Designing a nanobody against a BolA-like protein

The target, a BolA-like protein: MSMNADDLIAFLQTHFPDAFIQAANQGTKFDVRVVDASFEGKRAVQRQQTVYALVNDKIASGDIHALNIQALTPAEWDVQSQG

The starting nanobody, numbered sequentially like the target: EVQLLESGGGEVQPGGSLRLSCAASGFTFRYADMSWYRQAPGKQREWVSTIKMSGSTEYAESVKGRFTISRDNAKNTLYLQMSSLRAEDTAVYYCAAEVYSQSISPGLPLEEKDYWGQGTLVTVKP

Here is the predicted structure of the unmutated complex.
């Protein structure tokens, strides 16, 4: 059973219940955007570490081979989505 | 099928108030930026106000301080509270949604779809 973008979104949504989450995949290469207020005051490395920790088992199993993460606050998303 | 259904329009005296509602269905309401637009007879449709998924609000200069946009994500409903109404506010008011999909293309491009309601008429009497 191969994991797709919808599976990753559903999984992350359980850990970020109020987040806006977007994802795409090409096989086991995933791109993910997590927009969540919990990222306020955190540097990019801290945000990425939070997401990587949640999917560590999926990386170990080979479900995810590459993962590109955009972790944004709602305010950062507002700026990015305007343009 | 996406639907946006406006209600609450009617006739009102200058200085009066009305509350417009827009009932939304067929998409994940909380993941949309919601807007009101209006169109007076013989004029181009103009932007009135937007409330973003974050809750952040913006207003056209002509309505600042008089109109308040709000949303109830639990009821999938957008509102526009209009106060201190003037003759120039007479128009058909349209609900609009910019809906962001969760499953998108690789590279995470900005992708949204725009939807429009059919409008509700607000008439401010002389």
């Amino acid at each position: 059973m191969s994991m797709n973008a919808d599976d990753l979104i559903a999984f992350l949504q359980t850990h970020f219940p109020d987040a806006f989450i977007q994802a795409a995949n090409q096989g086991t290469k995933f791109d993910v955007r997590v927009v969540d207020a919990s990222f306020e005051g955190k540097r990019a490395v801290q945000r990425q570490q939070t997401v990587y920790a949640l999917v560590n088992d999926k990386i170990a199993s080979g479900d995810i081979h590459a993962l590109n993460i955009q972790a944004l606050t709602p305010a950062e998303w507002d700026v990015q989505s305007q343009g | 099928e996406v639907q946006l259904l406006e209600s609450g329009g009617g006739e009102v005296q200058p200085g009066g108030s009305l509350r417009l509602s827009c009932a939304a269905s067929g998409f994940t309401f909380r993941y949309a930026d919601m807007s009101w637009y209006r169109q007076a007879p013989g004029k181009q449709r103009e932007w009135v106000s937007t409330i973003k998924m974050s809750g952040s609000t913006e207003y056209a200069e002509s309505v600042k301080g008089r109109f308040t946009i709000s949303r109830d994500n639990a009821k999938n409903t957008l509102y526009l509270q209009m106060s201190s109404l003037r003759a120039e506010d007479t128009a058909v008011y349209y609900c609009a949604a910019e809906v962001y999909s969760q499953s998108i293309s690789p590279g995470l491009p900005l992708e949204e779809k725009d939807y429009w309601g059919q409008g509700t008429l607000v008439t401010v009497k002389p």

The site spans the target's strands, including Phe20 to Ala24 and Asp31 to Arg33, and nearby helices bearing Ile9, Trp77 and Asp78. The nanobody reaches it with all three binding loops, CDR1, CDR2 and CDR3. All structures and outcomes here are computed predictions about the interface, not measurements. Each design adds mutations to the best nanobody so far, called the reference, and is compared with it.

1. Is a design with leucine in place of Gln102 and glycine in place of Ile104 affinity-enhancing, affinity-reducing or neutral? It is predicted to be affinity-reducing. Both CDR3 positions keep their backbone hydrogen bonds with target Ala23. However, leucine trades contacts with target Ile9 and Ile21 for one with Phe20, and glycine has no side chain to lay against target Gln22. Backbone bonds to target Asp31 and Arg33 also disappear, suggesting that the disturbance spreads along the loop.

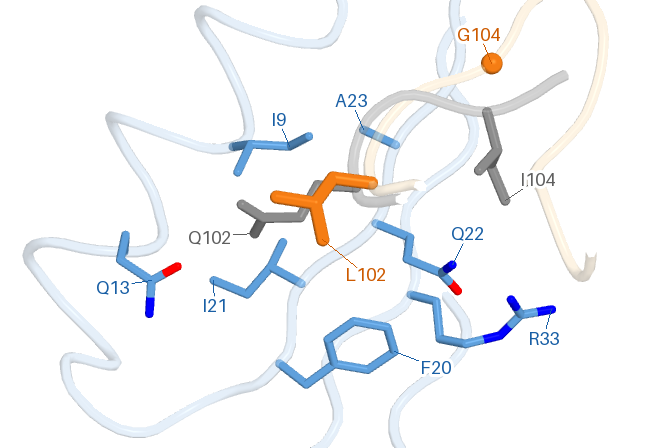
Leucine in place of Gln102 and glycine in place of Ile104, with old side chains gray, new ones orange and target residues, including Ile9 and Gln22, blue. Dashes in these pictures mark polar contacts in a single prediction; the text follows the consensus of the predictions, so the two can differ.

2. Could you say whether lysine in place of Tyr100, with threonine in place of Pro106, is favourable for binding? No, the prediction is strongly unfavourable. In the reference, Tyr100 rests against target Phe20, Trp77 and Ser81, and Pro106 against target Ala24 and Gln26. The mutant cannot be placed reliably, so its contacts are unknown, though a charged lysine plausibly suits that aromatic patch poorly.

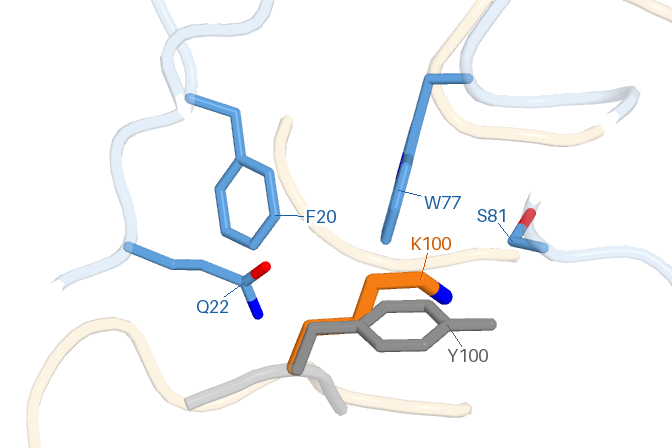
Lysine in place of Tyr100, with target Phe20, Trp77 and Ser81.

3. Does binding rise with tyrosine in place of Asp33 and proline in place of Glu112? Yes, predicted binding rises, and this design becomes the reference. The CDR1 aspartate has no stable contact, whereas tyrosine lies against target Trp77, Asp78 and Gln82 and hydrogen-bonds to Asp78 and Ser81. Binder position 112 has no lasting contact either way, so the tyrosine is the likelier contributor, although the two mutations are not tested apart.

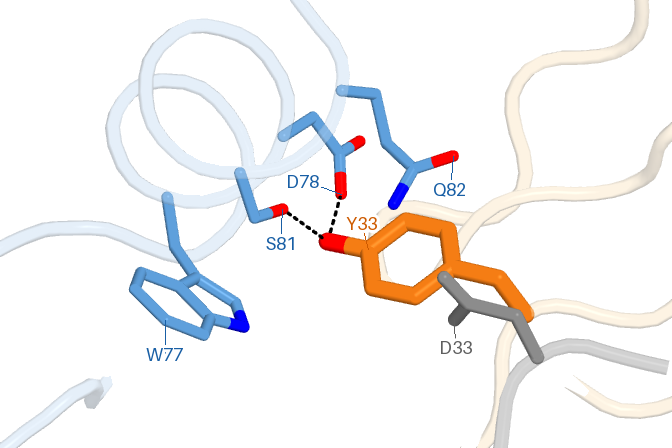
Tyrosine in place of Asp33, with target Trp77, Asp78, Ser81 and Gln82.

4. Do histidine in place of Arg30 and lysine in place of Pro109 leave binding unchanged? No, modelled binding goes up, and both are carried forward. The CDR1 arginine only grazes target Pro17 and Asp18, and histidine finds no steady partner. In CDR3, lysine brushes target Arg33 just as proline does. Binder Ile104 gains contact with target Ala23, while binder Tyr100 loses a hydrogen bond to target Gln82. These shifts do not clearly explain the gain.

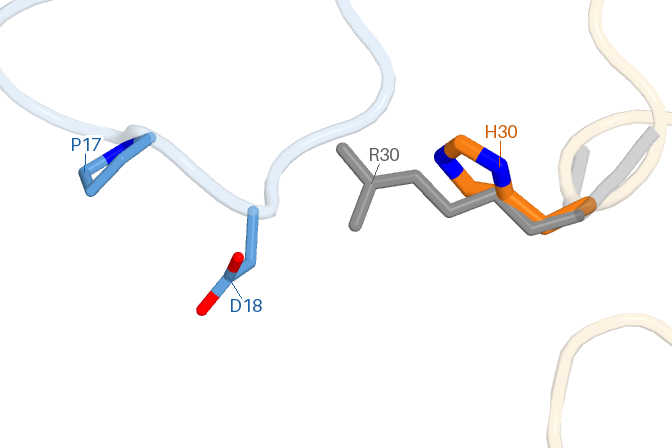
Histidine in place of Arg30, with target Pro17 and Asp18.

5. How is the favourability of binding affected by phenylalanine in place of Tyr100 and leucine in place of Ile104? It is predicted to go down. Phenylalanine preserves the ring's packing but lacks the hydroxyl that bonds to the backbone of target Ser81. Leucine keeps its backbone bond with target Ala23 but no longer packs there. Binder Tyr33 and Glu98 also let go of target Gln82, so even conservative mutations can remove several contacts.

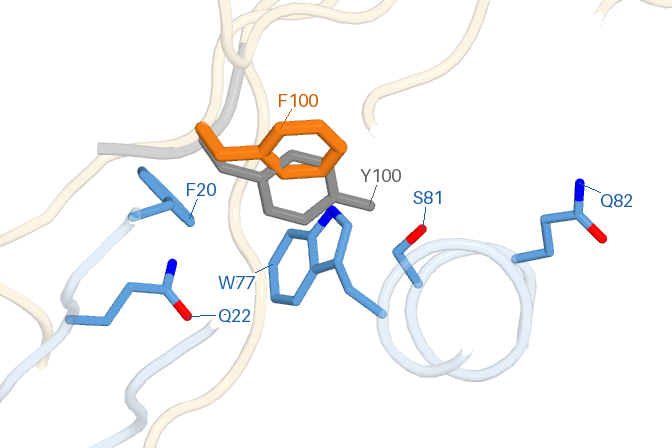
Phenylalanine in place of Tyr100, with target Phe20, Trp77 and Ser81.

6. How would you classify the effect on affinity of leucine in place of Gln102 and glutamate in place of Pro106? It is computed to be sharply affinity-reducing, and no dependable bound arrangement emerges. Leucine cannot make the side-chain hydrogen bonds of glutamine, which in the reference engages target Gln13 and Ile21. Glutamate replaces a rigid ring resting on target Ala24 and Gln26, which may loosen CDR3.

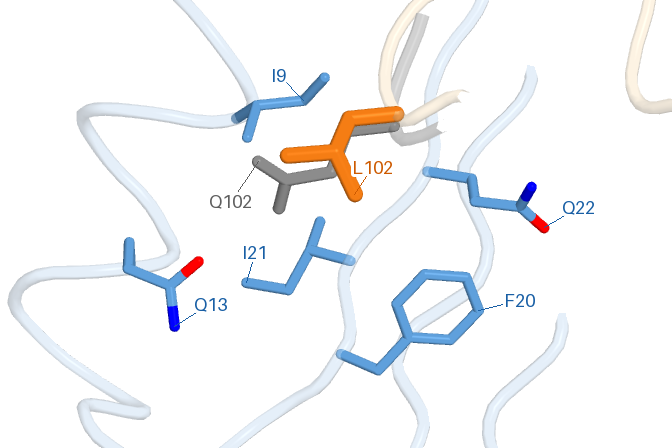
Leucine in place of Gln102, with target Ile9, Gln13 and Ile21.

7. Would asparagine in place of Tyr31 and tyrosine in place of Leu108 be favourable for binding? No, they are predicted to be very unfavourable. In the reference, Tyr31 covers target Ala19 and Phe20, while Leu108 fits against target Asp31, Val32 and Arg33. Asparagine may cover too little and tyrosine may be too bulky, but the mutant's position on the target is too uncertain to tell.

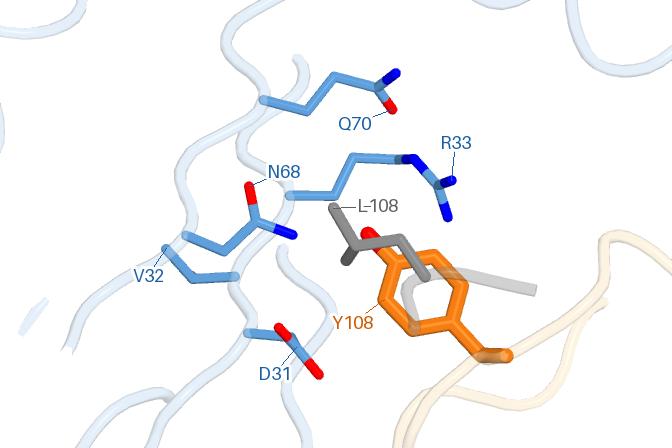
Tyrosine in place of Leu108, laid onto the reference's pose, with target Asp31, Val32 and Arg33.

8. Can you determine whether binding rises with histidine in place of Tyr31 and lysine in place of Glu98? Predicted binding falls. Histidine retains the tyrosine's contacts and adds a hydrogen bond to the backbone of target Asp18. Lysine loses the glutamate's bond to target Gln82, which also parts from binder Tyr33. The cost therefore seems more likely to lie at this helix.

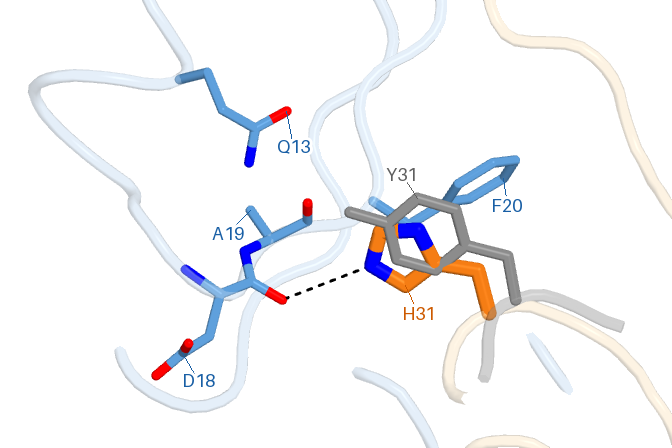
Histidine in place of Tyr31, with target Asp18, Ala19 and Phe20.

9. Is binding unchanged by asparagine in place of Ser103 and glutamine in place of Asp114? No, it is expected to go up, and both mutations join the reference. Serine only skims target Asp6, Ile9 and Ala23, whereas the longer asparagine hydrogen-bonds to Asp6, an amide being a good donor to a carboxylate. That bond probably helps, since neither residue at binder position 114 holds on to the target.

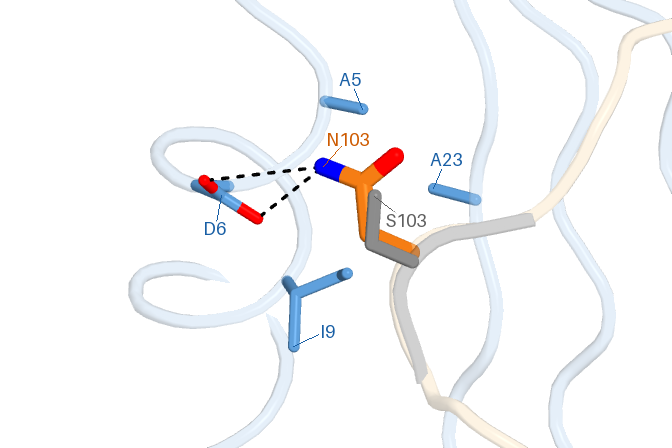
Asparagine in place of Ser103, with target Asp6, Ile9 and Ala23.

10. What happens to the favourability of binding with lysine in place of Asn103 and asparagine in place of Gly107? It drops steeply in the prediction. Yet lysine forms a salt bridge with target Asp6 and touches Ala5, and binder position 107 keeps its backbone bond to target Asp31. Elsewhere, only the packing of binder Ile104 on target Ala23 goes, so the contacts explain little. Perhaps the loop needs a backbone shape that glycine adopts more easily.

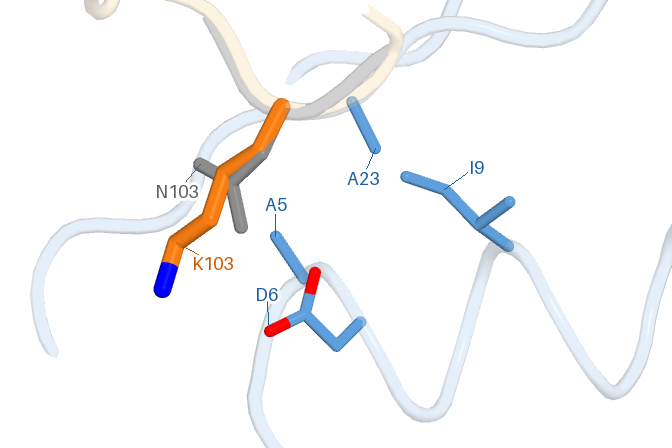
Lysine in place of Asn103, with target Ala5 and Asp6.

11. Do glutamate in place of Tyr33 and glycine in place of Ile104 enhance affinity, reduce it or neither? They greatly reduce predicted affinity. Glutamate keeps none of the tyrosine's contacts with the target helix, and glycine gives up packing on target Gln22 and Ala23, retaining only the backbone bond. Binder Leu108 now touches those two residues, but apparently cannot make up for losses in two loops.

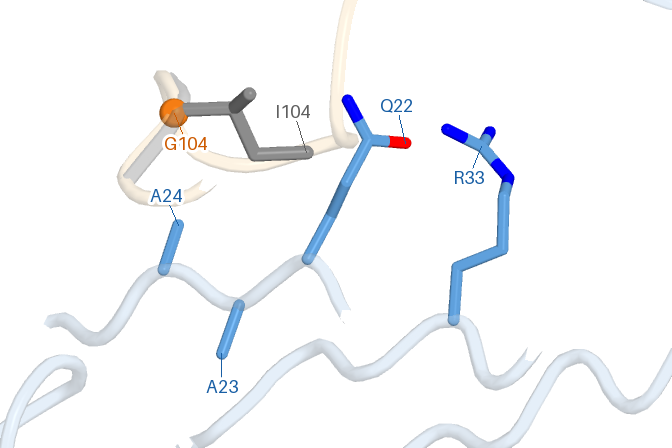
Glycine in place of Ile104, with target Gln22, Ala23 and Ala24.

12. Are aspartate in place of Tyr33 and arginine in place of Lys52 favourable for binding? No, they are modelled as highly unfavourable. Aspartate sheds the ring's contacts and sets a negative charge near target Asp78, which probably repels it. Arginine keeps the lysine's contact with Asp78 and adds target Gln82, but its CDR2 neighbours Met53 and Ser54 lose their backbone bonds to Asp78.

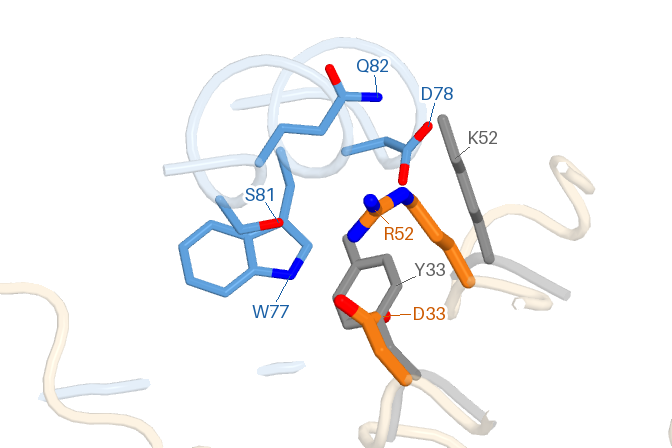
Aspartate in place of Tyr33 and arginine in place of Lys52, with target Asp78 and Gln82.

13. Will binding rise with asparagine in place of Tyr31 and proline in place of Ile104? No, it is computed to fall. Asparagine still touches target Phe20 but loses Ala19. Proline keeps contact with target Gln22, while both the packing and the backbone bond with Ala23 vanish. Proline has no backbone amide hydrogen to donate, which likely makes it a poor partner for this strand.

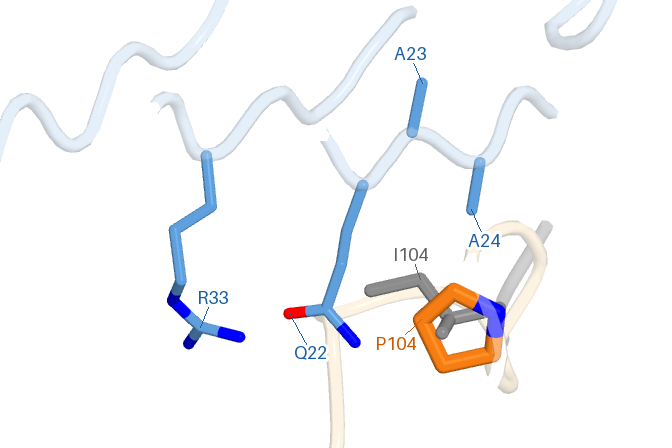
Proline in place of Ile104, with target Gln22, Ala23 and Ala24.

14. Does binding stay the same with phenylalanine in place of Met53 and isoleucine in place of Val99? No, predicted binding goes up, making this the new reference. Phenylalanine keeps the methionine's contacts with target Phe20, Trp77 and Asp78 and also reaches Val35 and Pro74. The ring appears to fill this hydrophobic patch more fully. Binder position 99 has no steady contact before or after, though it could act indirectly.

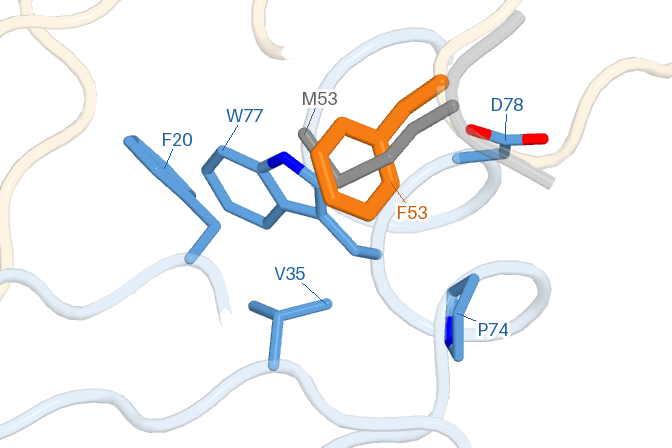
Phenylalanine in place of Met53, with target Phe20, Val35, Pro74 and Trp77.

15. How does the favourability of binding respond to serine in place of Tyr33 and glutamate in place of Ser101? It is predicted to go down a long way. Serine has a hydroxyl, as tyrosine does, but seems too short to reach the target helix, and all the ring's contacts are lost. Glutamate preserves the backbone bond to target Gln22, so the missing tyrosine is the more apparent cause.

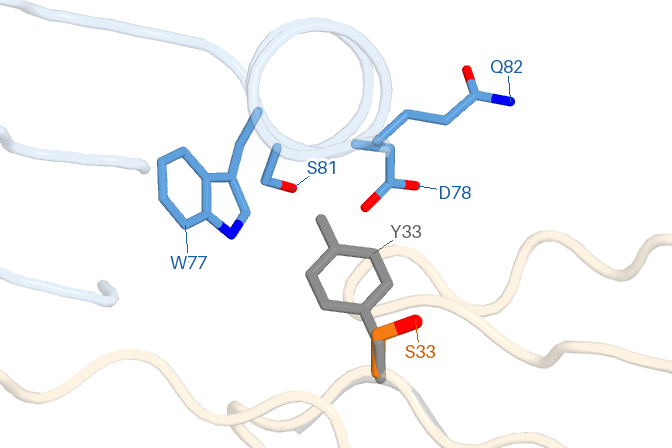
Serine in place of Tyr33, with target Trp77, Asp78, Ser81 and Gln82.

16. Would you class arginine in place of Gln102, with leucine in place of Ile104, as affinity-enhancing, affinity-reducing or neutral? The prediction is affinity-reducing. Arginine gains a hydrogen bond to target Gln13 but loses the glutamine's packing and bond at Ile21. Leucine again stops packing on target Ala23, and binder Pro106 leaves target Ala24, suggesting a looser fit along the strand.

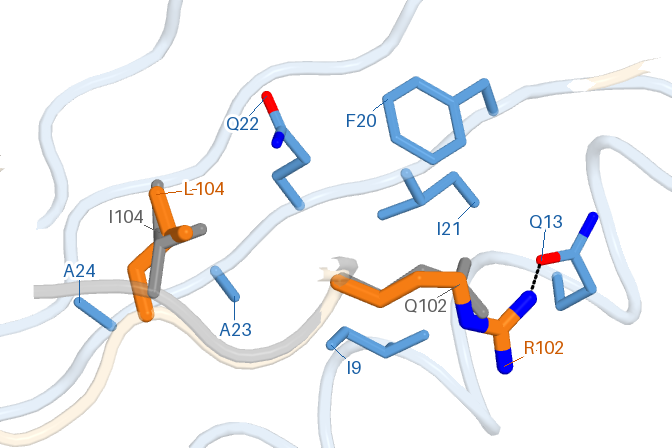
Arginine in place of Gln102 and leucine in place of Ile104, with target Gln13, Ile21 and Ala23.

17. Could you say whether asparagine in place of Ser54 and aspartate in place of Tyr100 favour binding? No, they are expected to be strongly unfavourable, and the complex cannot be modelled with confidence. In the reference, Ser54 touches target Pro74 and hydrogen-bonds to Asp78, while Tyr100 covers target Phe20 and Trp77. A small acid probably suits those rings badly, though the asparagine may also contribute.

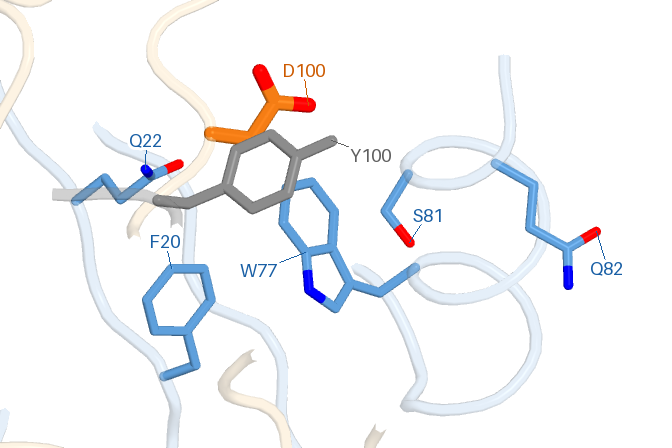
Aspartate in place of Tyr100, with target Phe20, Trp77 and Ser81.

The best overall is design 14, which accumulates the mutations of designs 3, 4, 9 and 14: His30, Tyr33, Phe53, Ile99, Asn103, Lys109, Pro112 and Gln114. It is predicted to bind far better than the starting nanobody, with a confidently modelled interface.

Its sequence: EVQLLESGGGEVQPGGSLRLSCAASGFTFHYAYMSWYRQAPGKQREWVSTIKFSGSTEYAESVKGRFTISRDNAKNTLYLQMSSLRAEDTAVYYCAAEIYSQNISPGLKLEPKQYWGQGTLVTVKP

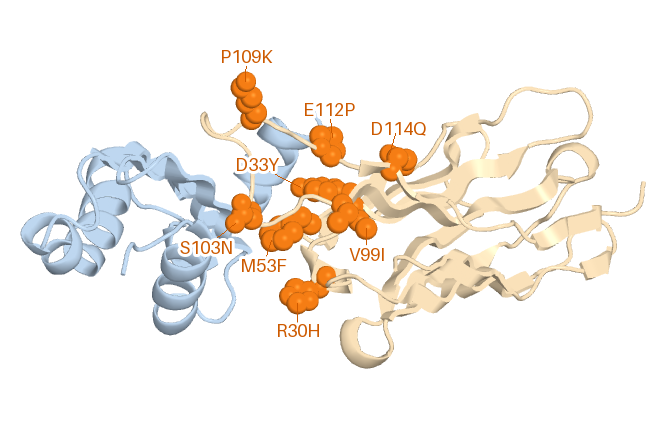
The whole final complex, target pale blue and binder pale orange, with side chains that differ from the start as orange spheres.

What does this target want from a binder? The predictions favour aromatic side chains around target Phe20 and Trp77, supplied by binder Tyr31, Tyr33, Phe53 and Tyr100. They also favour hydrogen-bond partners for the helices: binder Tyr33 and Ser54 for target Asp78, binder Glu98 for target Gln82, and binder Asn103 for target Asp6. Along the strands, they prefer a CDR3 whose Gln102 and Ile104 pair backbone to backbone with target Ala23, followed by a rigid Pro106, a small Gly107 and an aliphatic Leu108.

Because mutations come in pairs, lessons about single positions remain inferences. Still, the predictions argue against small or acidic residues at binder position 33, charge at 100, and replacing Gln102 or Ile104. Every design that replaces this isoleucine also loses the contact between binder Pro106 and target Ala24. An added salt bridge or hydrogen bond does not ensure better predicted binding, and the favoured designs are those that preserve the main packing and backbone pairing while building around them.